The target is a DUF4364 family protein from Bacillota.

Target sequence: MEQGNKLALSKLKLLYIFNYFSVPLTNTEVTNFVLENNFMDYFLLQQIFTNLYESKFIELYIKNGHEYYYLTDEGINAINMFENILPNYFIEEVKSKFDKAQKNLKKKSELFGHYYKKSESEYIVSFQVLENRTAIFNLSMNVPTEDLAKSICQKWNLDSDNIFRNILKILTSDLPKEDN

Starting binder sequence: QNEDDLTGEEQIDLADKLFETYLRLRDGEITAAEAIAVRKGSDIPEFRELMTLMIKHVARQQGEDMAAVEAAIAAN

Predicted complex (target, then binder):
Amino acid sequence: MEQGNKLALSKLKLLYIFNYFSVPLTNTEVTNFVLENNFMDYFLLQQIFTNLYESKFIELYIKNGHEYYYLTDEGINAINMFENILPNYFIEEVKSKFDKAQKNLKKKSELFGHYYKKSESEYIVSFQVLENRTAIFNLSMNVPTEDLAKSICQKWNLDSDNIFRNILKILTSDLPKEDN
Amino acid sequence: QNEDDLTGEEQIDLADKLFETYLRLRDGEITAAEAIAVRKGSDIPEFRELMTLMIKHVARQQGEDMAAVEAAIAAN
Repeated sequence: MEQGNKLALSKLKLLYIFNYFSVPLTNTEVTNFVLENNFMDYFLLQQIFTNLYESKFIELYIKNGHEYYYLTDEGINAINMFENILPNYFIEEVKSKFDKAQKNLKKKSELFGHYYKKSESEYIVSFQVLENRTAIFNLSMNVPTEDLAKSICQKWNLDSDNIFRNILKILTSDLPKEDN
Repeated sequence: QNEDDLTGEEQIDLADKLFETYLRLRDGEITAAEAIAVRKGSDIPEFRELMTLMIKHVARQQGEDMAAVEAAIAAN
């Protein structure tokens, strides 16, 4: 019972939302989506959010002074194992309400890597580095599987400044710095 | 229309038991044998199937003897 502090279903609901969005999210972004759609109340959401972080199902990533959260491998495994417990009406509501949230996802593609399916066995991974709202680096690559595309995007989204610095170092000088 | 086989209360209870058992097994608070005993205590087929999936996953990640784990699940 959600109101009676049976929290596991609420945790799975939040894990599902993170998994479905597939990009790092701030607490504010998650909160807006959850509250606008009446999936749970504010205080329960913050309790669940904190619990997922402390249980290592989501992890913190800081980019451009903002705190983003993303599913860890443990969080992905948990929702994949337990998704069938979630009521079908909740799943369909998330999918339906996500279409309204897609505008924010397009803005996130300017800040985070993304991928899309080009054809069978072709996925395009795309990301960039912005400085003062100007793109100073763009990379696009074709990969054969969705899993590889996701892995590349995840690594970029978690470590882009370091990755970019190493790419620039390789292209402009010698080997990468020791102990980067 | 009924969208799954479980009532809302049963679904909440099932999710709570599955998720908390998963956390305890992952964190080493219980053993695979103790998780199998939790599974044995239920006759709900969906719960038993999900417990089996979860126990195998965690045991594999923790480097357990998978033949022994699978035999123990089959015995219960």

All structures and binding effects here are computed, and would need experiments to confirm them.

## Trial 1: Arg26Lys

We begin in the binder's first helix, exchanging one positive side chain for another. The starting design has no reliable modelled pose, so we cannot say what Arg26 touches.

Predicted affinity increases sharply, and this variant becomes our baseline, the best design so far. Lys26 lies against target Phe57 and forms a salt bridge with target Glu74. Arginine carries the same charge, so lysine's slimmer shape may be what suits this spot.

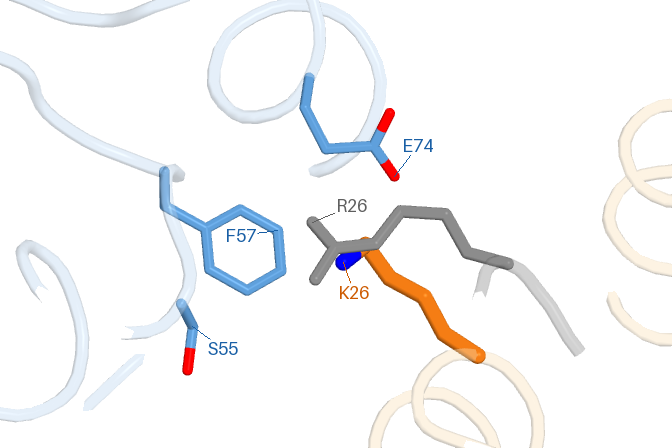
Arg26Lys beside target Phe57 and Glu74, with the old side chain gray, the new one orange and target residues blue. Only one of the repeated predictions is pictured each time, with dashes for its possible hydrogen bonds; the text counts only contacts that most of the models share.

## Trial 2: Ile12Glu+Leu18Val

Binder Ile12 rests on target Lys6, Leu9 and Pro87, while binder Leu18 meets target Phe82 and Ile85. One becomes acidic and the other shorter.

The pair ranks higher, and both mutations are carried forward. Glu12 forms a salt bridge with target Lys6 and a hydrogen bond to Tyr89. Val18 keeps leucine's partners, and binder Phe19 and Leu50 gain hydrophobic contacts. The new polar bonds plausibly help, but we cannot divide the credit between the mutations.

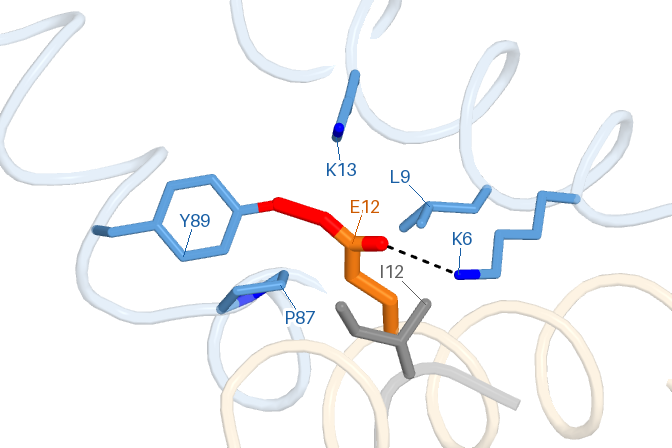
Ile12Glu among target Lys6, Leu9, Pro87 and Tyr89.

## Trial 3: Glu12Tyr

Now tyrosine replaces that glutamate, which bonds with target Lys6 and Tyr89 and touches Leu9.

By the model, this variant is less likely to bind, so Glu12 stays. The ring contacts target Lys6, Pro87 and Tyr89, but makes neither the salt bridge nor the hydrogen bond. Packing alone seems a poor substitute for an acid beside the target's lysine.

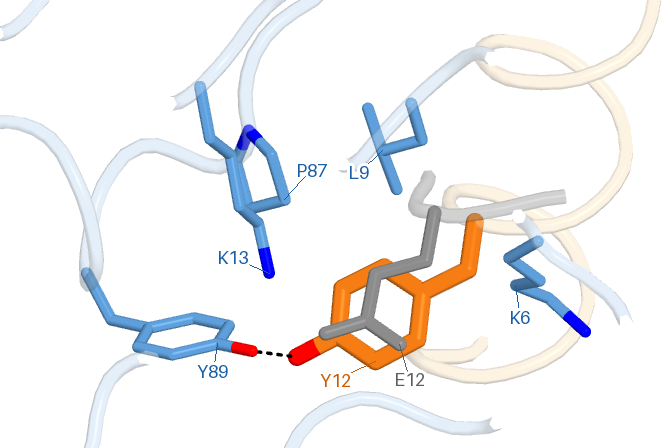
Glu12Tyr with target Lys6, Leu9, Pro87 and Tyr89.

## Trial 4: Phe19Thr

Binder Phe19 nestles among target Ala8, Lys11, Leu12, Leu15 and Phe82. Here it becomes a small, polar threonine.

The mutation is predicted to destabilize the complex severely, and is dropped. The model can no longer place the binder with confidence. Phenylalanine probably acts as a hydrophobic anchor, filling a space that threonine is too short to span.

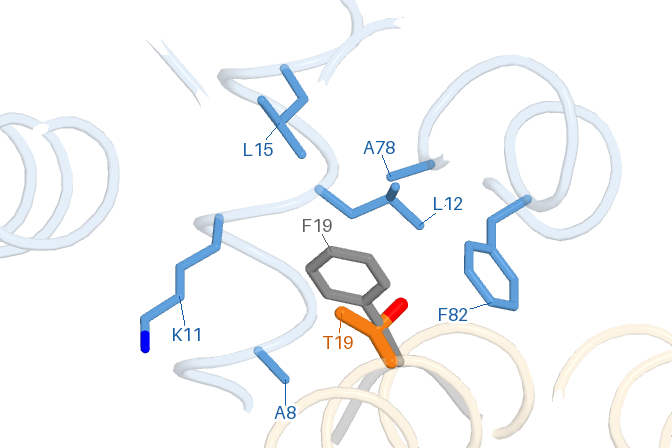
Phe19Thr laid onto the earlier design's pose, with target Ala8, Lys11, Leu12, Leu15 and Phe82.

## Trial 5: Tyr22Asn

One helical turn along, binder Tyr22 lies against target Phe57, Ala78 and Phe82. Asparagine offers a polar group on a shorter side chain.

This variant ranks far below the baseline. The binder adopts a different pose, in which Asn22 touches only target Phe57. The tyrosine ring may be needed to seat the helix on this largely aromatic surface.

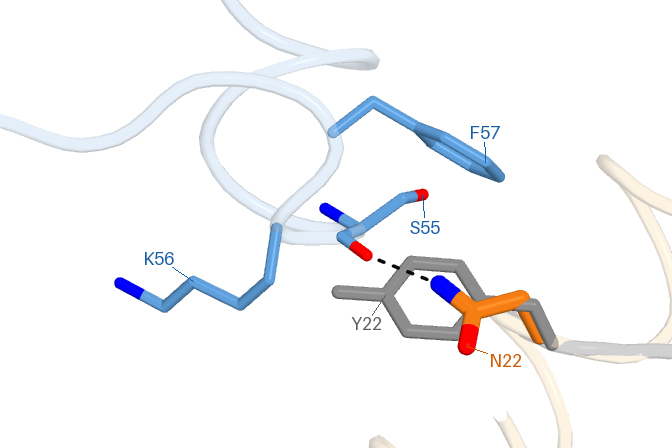
Tyr22Asn near target Ser55, Lys56 and Phe57, with the old binder laid onto the new pose.

## Trial 6: Asp16Asn

Binder Asp16 touches target Lys6 and Leu9, and hydrogen bonds to the target backbone at Ala8 and Leu9. Asparagine is similar in shape but neutral.

Predicted affinity is essentially unchanged, and the baseline keeps Asp16. Asn16 makes the same contacts, although a little packing is lost elsewhere. That suggests hydrogen bonding matters more here than negative charge.

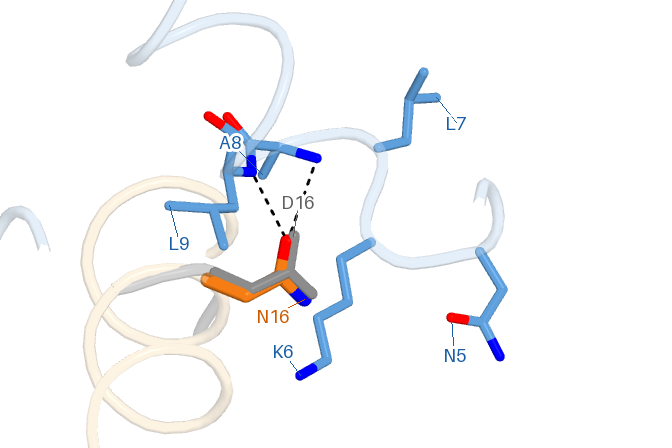
Asp16Asn alongside target Lys6, Ala8 and Leu9.

## Trial 7: Leu23Val

Leu23, also in the binder's first helix, leans on target Phe57. Valine shortens it by a carbon.

Predicted affinity decreases, so leucine remains. Val23 still reaches target Phe57, while binder Leu50 loses touch with target Phe82. The local contacts offer no clear explanation, though valine's weaker preference for helices could contribute.

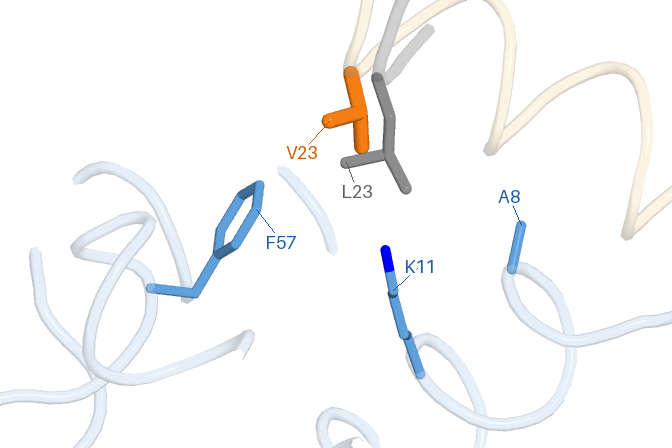
Leu23Val with target Ala8, Lys11 and Phe57.

## Trial 8: Glu20Phe

Binder Glu20 only grazes target Ala8. This mutation trades its charge for an aromatic ring.

The ranking hardly moves, and the baseline stands. Phe20 just brushes target Met1 and Ala8. The position probably lies too near the rim of the interface for a hydrophobic group to bury much surface.

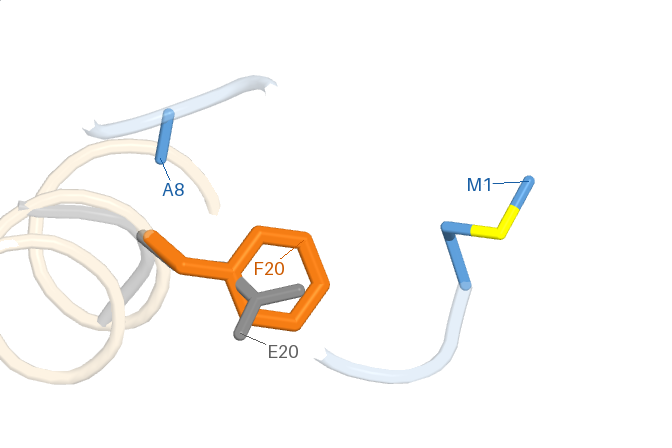
Glu20Phe near target Met1 and Ala8.

## Trial 9: Tyr22Trp

We return to binder Tyr22, on target Phe57, Ala78 and Phe82, and give it a larger ring system.

The model finds this variant much less likely to bind. Yet Trp22 keeps those partners, adds target Asn77 and Met81, and hydrogen bonds to target Glu74. Farther away, binder Glu12 loses its bonds to target Lys6 and Tyr89. Accommodating the bulk may shift the helix, so that local gains come at a cost elsewhere.

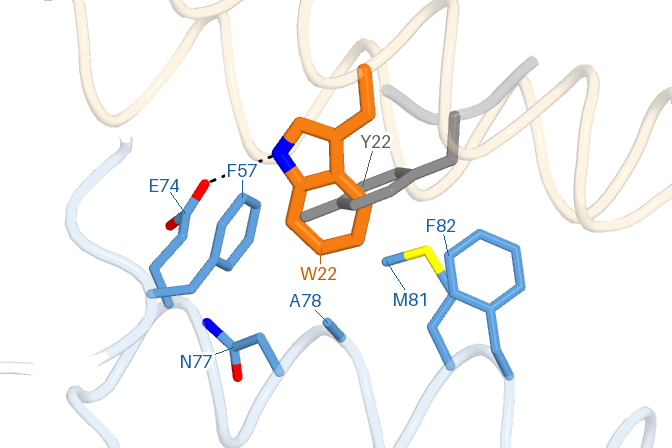
Tyr22Trp among target Phe57, Glu74, Asn77, Ala78, Met81 and Phe82.

## Trial 10: Tyr22Leu

The baseline still has Tyr22 against target Phe57, Ala78 and Phe82. This time it becomes leucine, which is hydrophobic but not aromatic.

Predicted affinity decreases steeply, and the mutation is set aside. No dependable pose emerges. With asparagine, tryptophan and leucine all far behind, the site appears to favor tyrosine's particular size and shape.

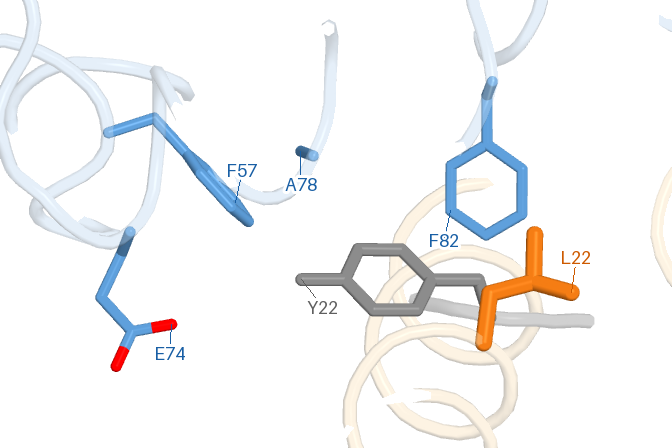
Tyr22Leu with target Phe57, Glu74, Ala78 and Phe82.

## Trial 11: Val18Arg+Gln61His

Binder Val18 sits on target Phe82 and Ile85. Gln61, in the binder's third helix, has no consistent target partner in this baseline.

Together, the mutations are predicted to destabilize the complex greatly, and neither is kept. Arg18 retains target Ile85 but loses Phe82, and His61 finds no lasting contact. A long, charged side chain on a hydrophobic patch is the likelier cause, although this trial does not isolate it.

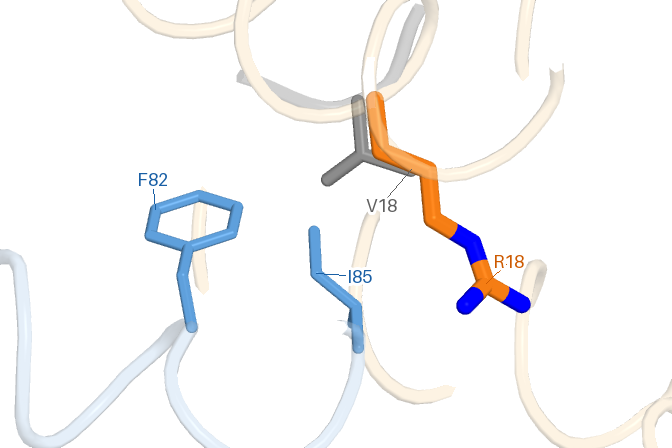
Val18Arg beside target Phe82 and Ile85.

## Trial 12: Glu12Leu+Val18Leu

Both binder positions become leucine: Glu12, which bonds with target Lys6 and Tyr89, and Val18, which touches target Phe82 and Ile85.

The combination ranks lower than the baseline. Leu18 has the same partners as valine. Leu12 contacts target Leu9, Pro87 and Tyr89, but loses Lys6 and the polar bonds. This echoes Glu12Tyr and supports an acid at position 12, though Val18Leu may share the cost.

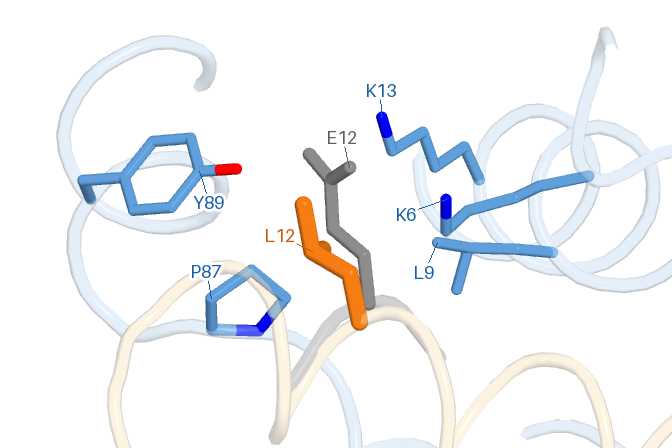
Glu12Leu among target Lys6, Leu9, Pro87 and Tyr89.

## Trial 13: Asp13Gln+Asp16Tyr

Binder Asp13 forms a salt bridge with target Lys6, and binder Asp16 hydrogen bonds to the target backbone at Ala8 and Leu9.

We see a large decrease in predicted affinity, so both aspartates stay. Gln13 has no persistent partner, Tyr16 touches only target Asn5, and binder Glu12 also loses its salt bridge to target Lys6. Since Asp16Asn is tolerated, losing the charge at 16 is unlikely to explain this alone. The missing backbone bonds and salt bridges may both matter.

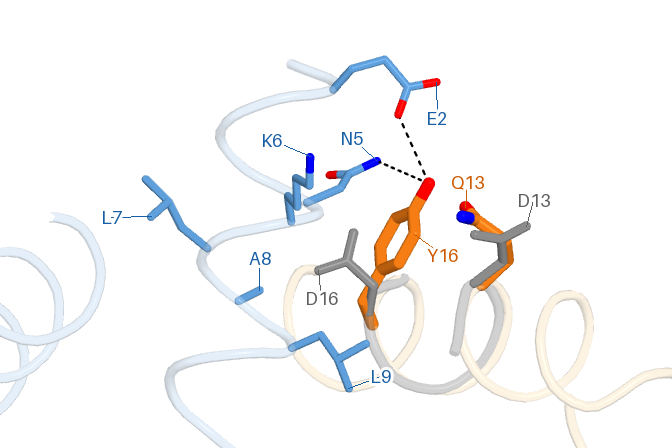
Asp13Gln+Asp16Tyr with target Asn5, Lys6, Ala8 and Leu9.

## Trial 14: Leu50Ser

In the binder's third helix, Leu50 presses against target Met81, Phe82 and Ile85. Serine puts a small hydroxyl-bearing side chain in its place.

The change is predicted to stabilize the complex, and it joins the baseline. Ser50 hydrogen bonds to the backbone of target Met81. Some hydrophobic contacts disappear, but binder Glu3 now reaches target Ile85, and binder Asp4 and Gln11 hydrogen bond to target Asn88. The smaller residue may let the binder settle into a position that allows these bonds.

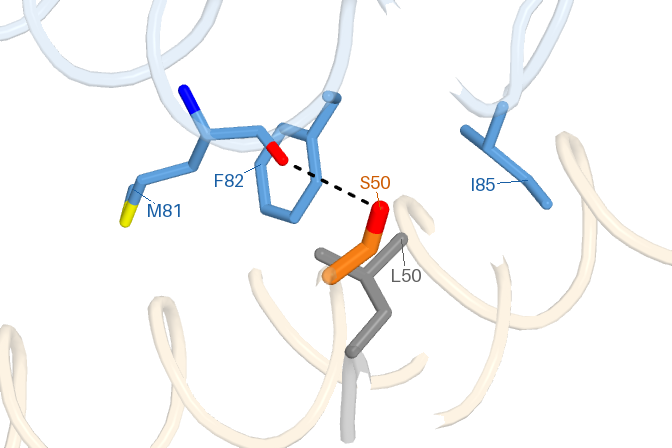
Leu50Ser beside target Met81, Phe82 and Ile85.

## Trial 15: Gln11Val+Phe47Leu

Binder Gln11 rests on target Pro87 and bonds to the backbone of Asn88. Phe47, in the binder's third helix, only skims target Ile85.

This pair ranks far lower and is discarded. Val11 touches target Leu9 and Pro87, but its side chain cannot hydrogen bond, and Leu47 makes no regular contact. The binder also loses the Asp4 hydrogen bond and the Glu12 salt bridge. Disruption of this polar network is a plausible cause, though either mutation could contribute.

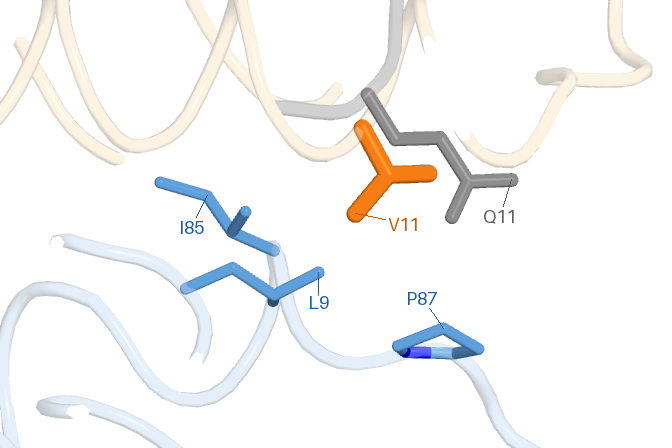
Gln11Val near target Leu9, Ile85 and Pro87, with the old binder laid onto the new pose.

## Trial 16: Glu3Lys

Glu3, in the binder's opening loop, touches target Ile85. Lysine reverses its charge.

By the model, binding is about as likely as before, so the baseline is retained. Lys3 keeps that contact and adds hydrogen bonds to target Asn88 and the backbone of target Asn84 and Leu86. These bring no clear gain, perhaps because bonds from a flexible loop must compete with water.

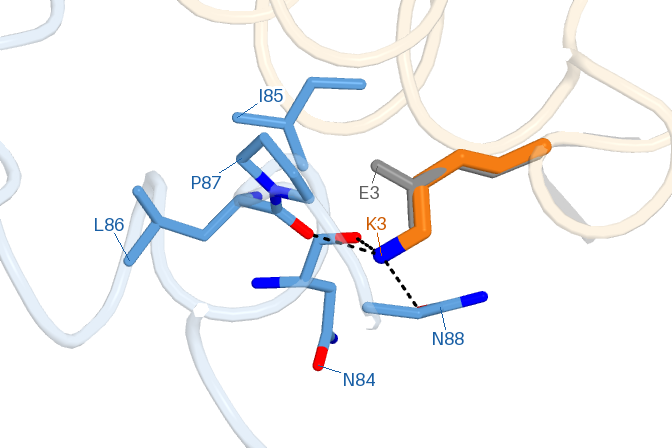
Glu3Lys with target Asn84, Ile85, Leu86 and Asn88.

## What the predictions favor

The best design carries Ile12Glu+Leu18Val+Arg26Lys+Leu50Ser. It ranks far higher than the start and has a confidently predicted interface.

Final sequence: QNEDDLTGEEQEDLADKVFETYLRLKDGEITAAEAIAVRKGSDIPEFRESMTLMIKHVARQQGEDMAAVEAAIAAN

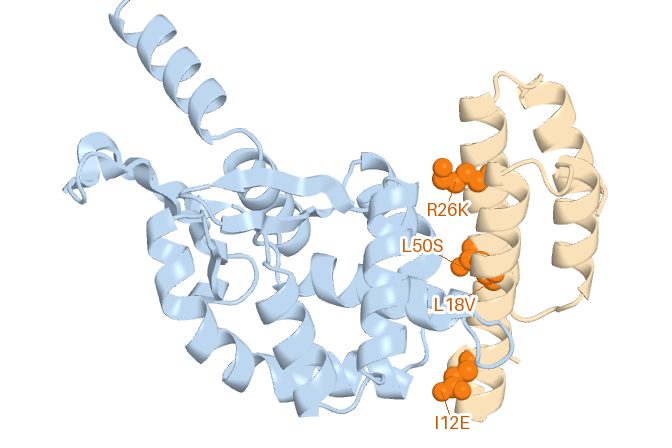
The whole final complex, with the target pale blue, the binder pale orange and side chains that differ from the start as orange spheres.

The predictions favor a first helix with a closely fitted hydrophobic center. Binder Phe19 sits among target Leu12, Leu15 and Phe82, while binder Tyr22 spans target Phe57, Met81 and Phe82 and hydrogen bonds to Glu74. Around them, the favored binder has a small hydrophobic residue at 18, leucine at 23, and lysine at 26 beside target Phe57 and Glu74.

Polar contacts flank that center. The model favors acids at binder positions 12 and 13 facing target Lys6, and side chains that hydrogen bond to the target backbone: glutamine at 11, aspartate or asparagine at 16, and serine at 50. The evidence for positions 11, 13 and 18 comes only from paired mutations. Positions 3 and 20 tolerate the changes tried.

The predictions argue against shrinking binder Phe19 or Leu23, resizing Tyr22 in either direction, and probably placing a charge at 18. They also disfavor trading the polar bonds near target Lys6 and Asn88 for hydrophobic packing.